# Reading an Antibody Interface on VapC 2, Mutation by Mutation

The target is probable ribonuclease VapC 2 from Alphaproteobacteria, possibly one domain of it. VapC proteins are typically the toxin half of bacterial toxin-antitoxin pairs.

Target sequence: MVSDSALLDTNIIVDYLNSVPEGREEFERYGNPCISIVTWMEVLVGVPPHLAAATREFLNALNIVALDDAVAERAVALRQRHKMKLPE

The binder is an antibody Fv, a heavy-chain and a light-chain variable domain, numbered sequentially along each chain.

Starting binder sequence: VH: QVQLLQGGAGLLKPSETLSLTCAVYGGSVGAYYWSWIRQPPGKGLEWIGEIAFLGHRNYNPSLESRISISVDTSKNQVFLRVRFVTAADTAVYFCSGATFIGGVVAGLGIWGQGTMVTVSS VL: DIVMTQSPLSLPVTPGEPASISCRSSQSLLDSNGNTWLVWYLQKPGQAPHLLIYLASKRFSGVPGRFSGSGSGTDFTLKISRVEVEDVGVYYCMQMQGELPTFGQGTKLEIK

Folding the sequences together gives this model.
Amino acid sequence: MVSDSALLDTNIIVDYLNSVPEGREEFERYGNPCISIVTWMEVLVGVPPHLAAATREFLNALNIVALDDAVAERAVALRQRHKMKLPE
Amino acid sequence: QVQLLQGGAGLLKPSETLSLTCAVYGGSVGAYYWSWIRQPPGKGLEWIGEIAFLGHRNYNPSLESRISISVDTSKNQVFLRVRFVTAADTAVYFCSGATFIGGVVAGLGIWGQGTMVTVSS
Amino acid sequence: DIVMTQSPLSLPVTPGEPASISCRSSQSLLDSNGNTWLVWYLQKPGQAPHLLIYLASKRFSGVPGRFSGSGSGTDFTLKISRVEVEDVGVYYCMQMQGELPTFGQGTKLEIK
Repeated sequence: MVSDSALLDTNIIVDYLNSVPEGREEFERYGNPCISIVTWMEVLVGVPPHLAAATREFLNALNIVALDDAVAERAVALRQRHKMKLPE
Repeated sequence: QVQLLQGGAGLLKPSETLSLTCAVYGGSVGAYYWSWIRQPPGKGLEWIGEIAFLGHRNYNPSLESRISISVDTSKNQVFLRVRFVTAADTAVYFCSGATFIGGVVAGLGIWGQGTMVTVSS
Repeated sequence: DIVMTQSPLSLPVTPGEPASISCRSSQSLLDSNGNTWLVWYLQKPGQAPHLLIYLASKRFSGVPGRFSGSGSGTDFTLKISRVEVEDVGVYYCMQMQGELPTFGQGTKLEIK
């Protein structure tokens, strides 16, 4: 088997957790399903507290791809600059 | 669309084990959030337990010592067992699954038809 | 455990008139992310419950627009702007903020 990795977006993960066949098929098509840290956060925010631990364990078993450091630092800088400029 | 079909015992004697099945159609039992809810005749709903990914289980403390929830991925089924039943366990038992809408768990959006379980004297 | 208290427990209504059902929780249902974990269900006679409202105020798929939910914190209301005969049944609120999900006692809506 050649490269078997794919970056799955939030809606595929949600479809999988919703027991949607298309989501399961896409999730299971690859031997190394990956998610971004943004997807990780988006899924967990949408889960009630009593399901959070189980959901976190599921997501953490996937390969989590970090945001590009340069993009992340630029986003932080922009947010800090806008915060300082706001009069109120 | 996911559908749930329930099966299992309807009439039990005290001290027997209640065993119910919930077959999942049009979807996967995989890493998912399944709950059991019961309703004694003429009474309200009681959440009794759930199973989530990797076998994470959460049980109502009132039943915790007697309840077991499991999943069989090869049969695409969810199971409920309640040991040492008494008349207090007489109820309609529902299996249910959580539903995401817009990336948020909306609640129990998928329900089986219910199974009436009667525990006689 | 979070206790959910509904009122009234019985609600006779004339078709075409509005209805209002109250649900109160013993603790706040608001999480640190701003989600309010309150759900409404309707159980029609002889049926399993079905989901009406989630996150206190959002209608579930296929739910008629005459149903609306409101409230935050510990006090919640389900409203039906014009009751129809098909709306008869028992309405339950449920919380998902605690480690043990719990239901209110139910409100039986009947046509008088």

Every structure and every outcome below was computed, not measured in a laboratory.

The starting site was mostly greasy. Target residues V14, L17, V47, P48 and L51 formed its center, with A54, E57 and F58 along one helix and S19 and R24 toward another edge. Heavy-chain F100 sat over V14, L17, N18 and V47. Light-chain W37 covered G46 through P49. Heavy-chain CDR1 and CDR2 held the rest of the helical surface. Each variant below was built on the parent, meaning the best design so far. Try to guess each outcome from the old contacts.

## Heavy-chain L54S/F100H

Heavy-chain L54, in CDR-H2, packed on target E57. Heavy-chain F100, in CDR-H3, packed on V14, L17, N18 and V47, and its backbone hydrogen-bonded to N18.

For the L54S/F100H variant, the predicted binding affinity declined, so the parent stayed. S54 had no steady target contact. H100 kept V14, L17 and N18 and added a hydrogen bond to N18, but lost V47. A likely reason is that polar side chains suited these greasy contacts less well, though the pair cannot be separated.

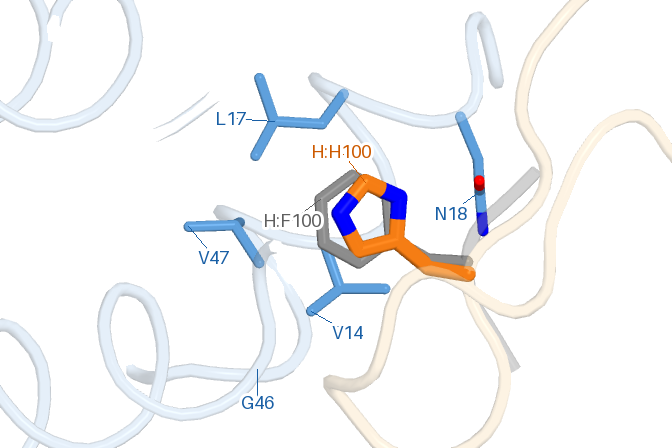
Close-up of heavy-chain F100H, with the old side chain in gray, the new one in orange, and target residues V14, L17, N18, G46 and V47 in blue. Throughout, dashed lines are the polar contacts of just the one model drawn; only those that persist from model to model count as bonds in the text.

## Heavy-chain L54Y/F100N and light-chain N33D

The same two heavy-chain positions changed again, with their contacts as before. Light-chain N33, in CDR-L1, packed on target V45.

Effect of the L54Y/F100N/N33D variant on target engagement: predicted to be reduced relative to the parent, which was kept. Y54 only grazed R24. N100 kept V14 and the backbone hydrogen bond to N18, but no longer packed on L17, N18 or V47. D33 still packed on V45, while light-chain M96 lost H50. The short, polar N100 probably filled the greasy pocket poorly, although three mutations share the result.

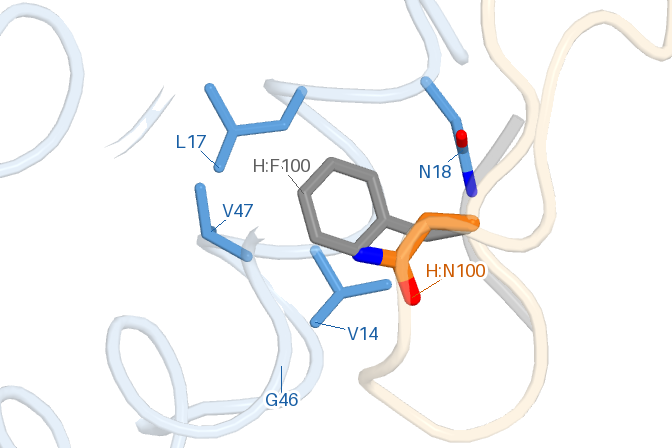
Close-up of heavy-chain F100N beside target residues V14, L17, N18, G46 and V47.

## Heavy-chain F53Y and light-chain N33L

Heavy-chain F53, in CDR-H2, packed on target F58. Light-chain N33 packed on V45.

The F53Y/N33L variant showed essentially unchanged predicted binding to the target, and the parent remained in place. Y53 still packed on F58 and L33 still packed on V45. Tyrosine keeps phenylalanine's aromatic ring, which may be why little changed at position 53.

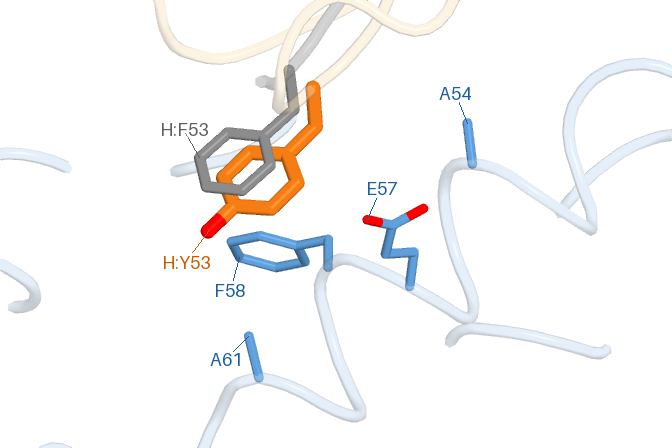
Close-up of heavy-chain F53Y beside target residues A54, E57, F58 and A61.

## Heavy-chain Y33F/V104T

Heavy-chain Y33, in CDR-H1, packed on target L17 and L51 and hydrogen-bonded to T55. Heavy-chain V104, in CDR-H3, packed on G46.

For mutant Y33F/V104T, target binding was predicted to be about preserved, so the parent did not change. F33 kept L51 but lost L17 and the hydrogen bond to T55. T104 still packed on G46. Elsewhere, heavy-chain F100 lost V14 and light-chain M96 lost H50. The contacts alone do not explain why these losses cost so little.

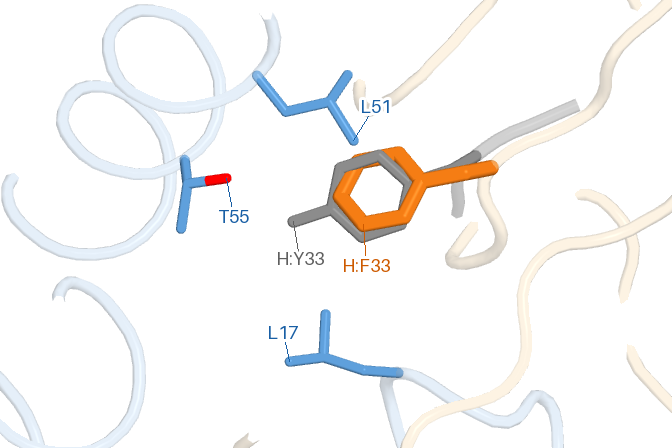
Close-up of heavy-chain Y33F beside target residues L17, L51 and T55.

## Heavy-chain G26L/F100L

Heavy-chain G26, in CDR-H1, made only marginal contact with target S19 and P21. F100 still had its four packing partners and its backbone hydrogen bond to N18.

Here is the predicted call for G26L/F100L: binding was roughly flat, and the parent carried on. L26 only brushed S19. L100 held V14, L17, N18 and the backbone hydrogen bond, but not V47. Leucine is smaller than phenylalanine yet still greasy, which may explain why it was tolerated where histidine and asparagine had appeared in weaker variants.

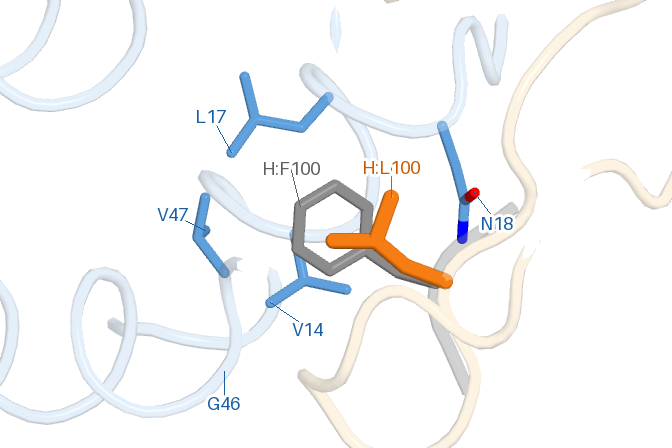
Close-up of heavy-chain F100L beside target residues V14, L17, N18, G46 and V47.

## Heavy-chain G103R and light-chain N35Y

Heavy-chain G103, in CDR-H3, lay close to target V14, E42 and G46 without settling on any of them. Light-chain N35, in CDR-L1, used its side chain to hydrogen-bond to the backbone of V45.

For the G103R/N35Y variant, the predicted binding affinity improved, and this variant became the new parent. R103 packed on T10, hydrogen-bonded to N11 and formed a salt bridge with E42. Y35 gave up the hydrogen bond and packed on V45 instead. The opposite charges of R103 and E42 offer a plausible reason, but the two mutations were not separated.

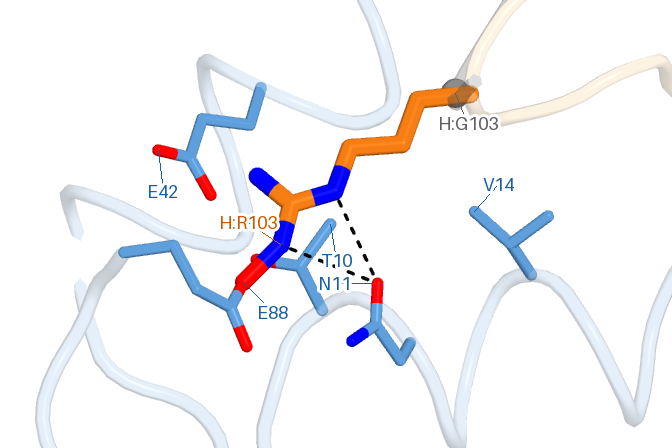
Close-up of heavy-chain G103R beside target residues T10, N11, V14, E42 and E88.

## Heavy-chain A98Q/G102Y

Heavy-chain A98, in CDR-H3, lightly touched target N18 and L51. Heavy-chain G102, in the same loop, lightly touched V14.

Effect of A98Q/G102Y on target engagement: predicted to be comparable to the parent, which was retained. Q98 now packed on L51, while Y102 still made only slight contact with V14. The larger tyrosine side chain gained no firm hold, so added size alone did not build an interface here.

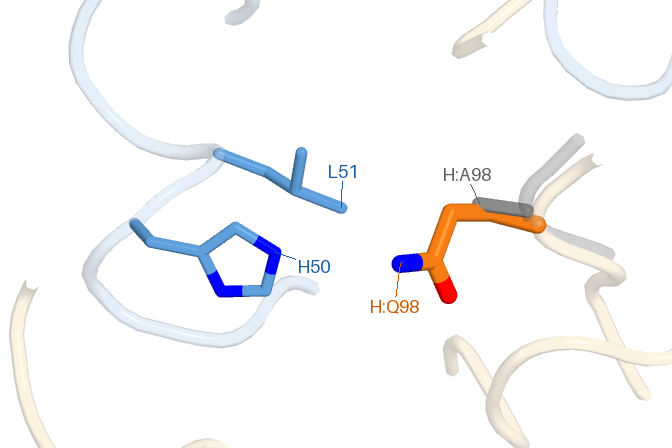
Close-up of heavy-chain A98Q beside target residues H50 and L51.

## Heavy-chain G109L and light-chain Y35N/E99P

Heavy-chain G109, in CDR-H3, had no steady target contact. Light-chain Y35 packed on target V45, and light-chain E99, in CDR-L3, sat loosely near P49 and H50.

The G109L/Y35N/E99P variant showed greatly reduced predicted binding to the target, and the parent was kept. L109 still had no steady contact, N35 regained the hydrogen bond to the backbone of V45, and P99 only skimmed H50. Heavy-chain T99 gained a hydrogen bond to N18, but heavy-chain S28 lost its hydrogen bonds to S19 and R24, and A31 lost Y16. Those distant losses fit a shifted pose, but not which mutation caused it.

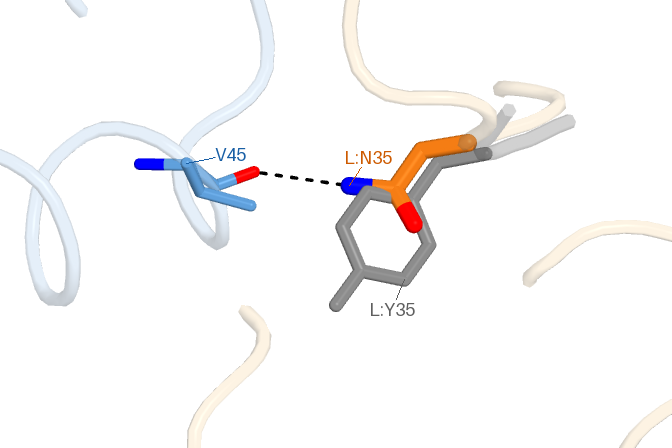
Close-up of light-chain Y35N beside target residue V45.

## Heavy-chain V104S and light-chain W37F

Heavy-chain V104 packed on target G46. Light-chain W37, in CDR-L1, packed on G46, V47, P48 and P49.

For mutant V104S/W37F, target binding was predicted to be greatly diminished, leaving the parent unchanged. S104 still packed on G46. F37 kept G46, V47 and P48 but lost P49, which light-chain E99 now contacted. Heavy-chain R103 lost its hydrogen bond to N11, and heavy-chain V105 lost L51. Phenylalanine's smaller aromatic surface may have contributed, though V104S changed alongside it.

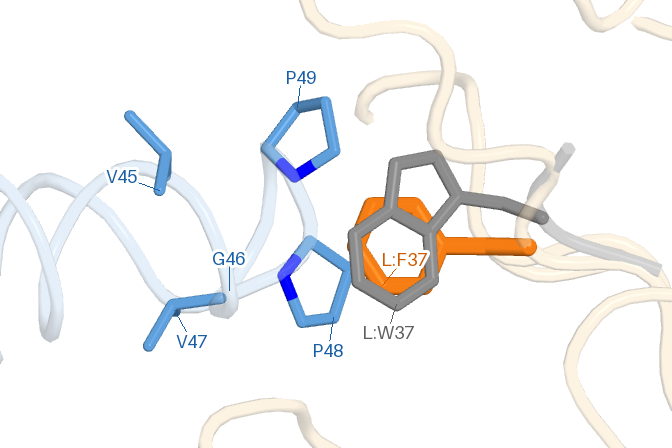
Close-up of light-chain W37F, with the old binder laid onto the new pose, beside target residues V45, G46, V47, P48 and P49.

## Heavy-chain G30S/F53L

Heavy-chain G30, in CDR-H1, had no steady target contact. In the current parent, heavy-chain F53 packed on target L17, A54 and F58.

Here is the predicted call for G30S/F53L: binding was up, and the variant became the new parent. S30 still had no steady contact. L53 kept all three partners and added T55. Leucine's greasy, flexible side chain may suit this surface, but the contribution of G30S was not isolated.

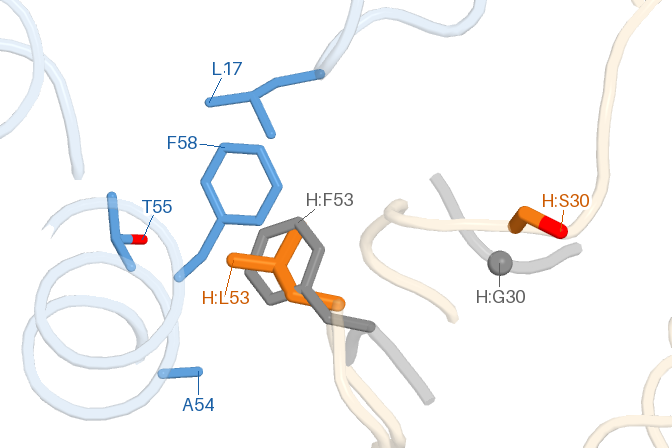
Close-up of heavy-chain F53L and G30S beside target residues L17, A54, T55 and F58.

## Heavy-chain A31G and light-chain S32N

Heavy-chain A31, in CDR-H1, packed on target Y16. Light-chain S32, in CDR-L1, had no steady target contact.

For the A31G/S32N variant, the predicted binding affinity held about steady, and the parent stayed. G31 made only passing contact with Y16 and L17, and N32 had no steady contact. Alanine has only a methyl group to lose, which may be why its removal mattered little.

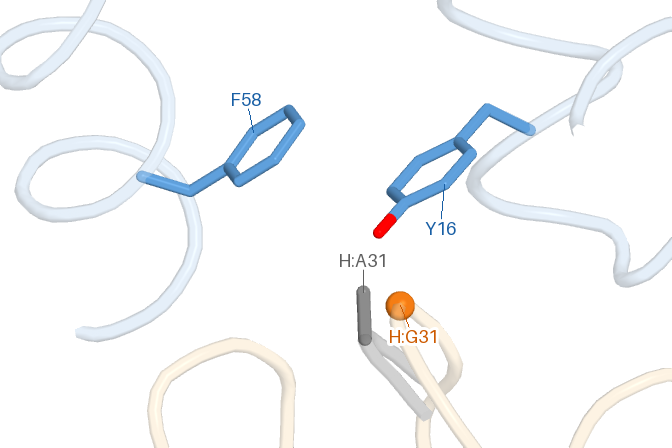
Close-up of heavy-chain A31G beside target residues Y16 and F58.

## Heavy-chain Y32L/Y33Q/H56D

Heavy-chain Y32, in CDR-H1, packed on target L17, N18 and S19. Its neighbor Y33 packed on L51 and hydrogen-bonded to T55. Heavy-chain H56, in CDR-H2, packed on A53 and A54.

Effect of Y32L/Y33Q/H56D on target engagement: predicted to be improved relative to the parent, so this variant took its place. L32 packed on L17, V47 and L51, with a backbone-to-backbone hydrogen bond to L17. Q33 kept L51 but lost T55, and D56 kept only A54. Nearby, heavy-chain S28 gained a backbone-to-backbone hydrogen bond with S19, while A31 and W34 packed on S19 and A31 lost Y16. L32's greasy contacts are a plausible source of the gain, but the three mutations arrived together.

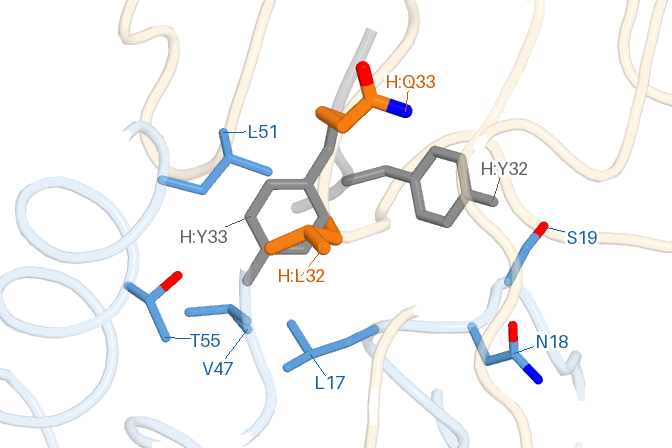
Close-up of heavy-chain Y32L and Y33Q beside target residues L17, N18, S19, V47, L51 and T55.

## Heavy-chain F100T/V105H

Heavy-chain F100 still packed on target V14, L17, N18 and V47, with its backbone hydrogen bond to N18. Heavy-chain V105, in CDR-H3, packed on V47 and P48 and shared a backbone-to-backbone hydrogen bond with G46.

The F100T/V105H variant showed greatly reduced predicted binding to the target, and the parent stood. T100 packed only on V14, though its backbone hydrogen bond survived. H105 kept the G46 bond and P48, and exchanged V47 for L51. Heavy-chain W34 lost S19, V104 lost G46, and D56 now lay near the like-charged E57. Threonine's small side chain probably left much of the greasy site uncovered, although V105H may share the blame.

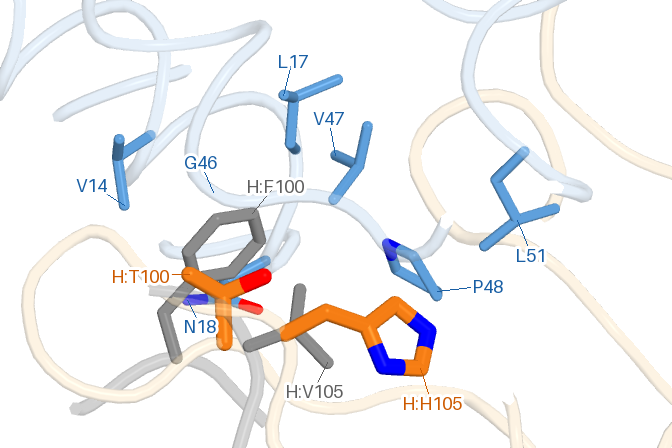
Close-up of heavy-chain F100T and V105H beside target residues V14, L17, N18, G46, V47, P48 and L51.

## Heavy-chain A31V/L32I

Heavy-chain A31 now packed on target S19. Heavy-chain L32 packed on L17, V47 and L51 and shared a backbone-to-backbone hydrogen bond with L17.

For mutant A31V/L32I, target binding was predicted to be about preserved, and the parent was not replaced. V31 kept S19. I32 kept V47, L51 and the backbone bond, but no longer packed on L17. Heavy-chain S28 and S30 gained contacts around S19 and Y16, while W34 lost S19, F100 lost V47 and V104 lost G46. Isoleucine and leucine are similar in size and greasiness, which fits the small net effect.

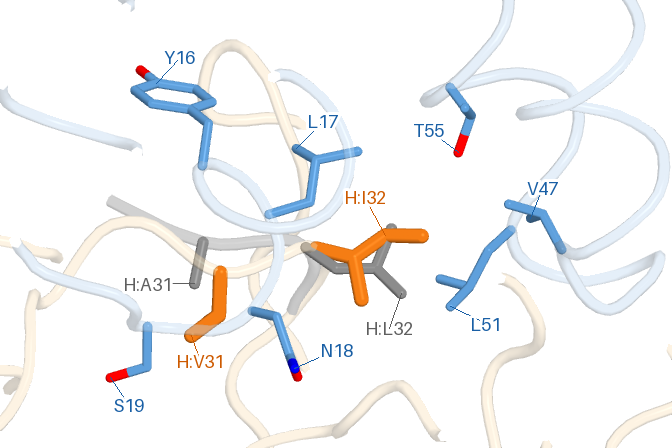
Close-up of heavy-chain L32I and A31V beside target residues Y16, L17, N18, S19, V47, L51 and T55.

## Heavy-chain D56Y/G102D

Heavy-chain D56 packed on target A54. Heavy-chain G102 made slight contact with V14.

Here is the predicted call for D56Y/G102D: binding was approximately flat, and the parent was kept. Y56 held A54 and added both packing and a hydrogen bond to E57. D102 had no steady contact. The contacts do not explain why the gain at E57 brought no clear benefit.

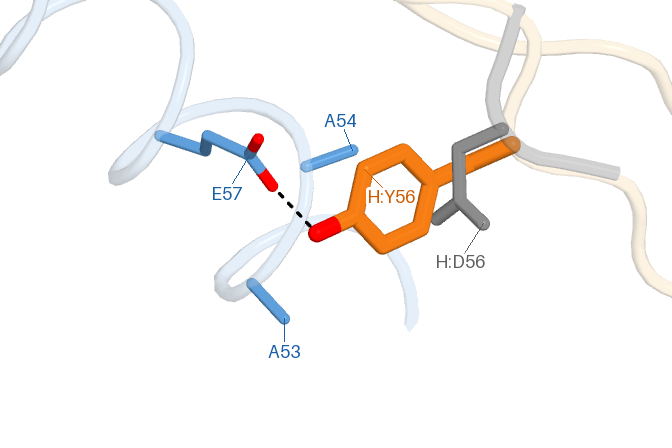
Close-up of heavy-chain D56Y beside target residues A53, A54 and E57.

## The final design

The best design overall was the Y32L/Y33Q/H56D variant, which also carried heavy-chain G103R, G30S and F53L and light-chain N35Y. Its binding was predicted to be far better than the starting design's.

Final binder sequence: VH: QVQLLQGGAGLLKPSETLSLTCAVYGGSVSALQWSWIRQPPGKGLEWIGEIALLGDRNYNPSLESRISISVDTSKNQVFLRVRFVTAADTAVYFCSGATFIGRVVAGLGIWGQGTMVTVSS VL: DIVMTQSPLSLPVTPGEPASISCRSSQSLLDSNGYTWLVWYLQKPGQAPHLLIYLASKRFSGVPGRFSGSGSGTDFTLKISRVEVEDVGVYYCMQMQGELPTFGQGTKLEIK

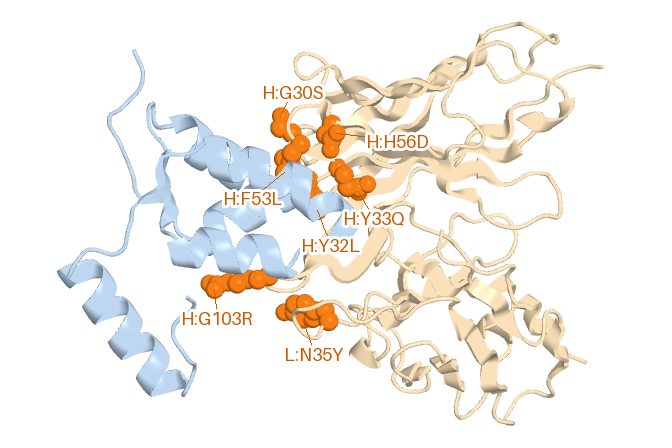
The whole final complex, with the target in pale blue, the binder in pale orange, and side chains that differ from the start shown as orange spheres.

## What this target wants from a binder

The predictions favor a large, greasy side chain at heavy-chain 100, over target V14, L17, N18 and V47. Leucine was tolerated there, while histidine, asparagine and threonine all appeared in weaker variants, each with other mutations. Small or polar replacements are best avoided. Heavy-chain 32 suits leucine or isoleucine near V47 and L51, and leucine at 53 fits beside L17, T55 and F58.

At heavy-chain 103, arginine is favored for its charge match with target E42. On the light chain, W37 is worth keeping over G46 to P49, and Y35 is worth keeping against V45. Y35 arrived with a gain, and its removal came with a large loss, but it had company both times.

Other positions were more forgiving. Heavy-chain 31 accepted glycine, alanine or valine, and losing the hydrogen bond from position 33 to T55 did not prevent good predictions. New contacts were no guarantee either, as Y56 showed. The broad lesson is to protect the greasy center first, then add charge where the target offers an opposite partner, and to test mutations singly before crediting any one of them.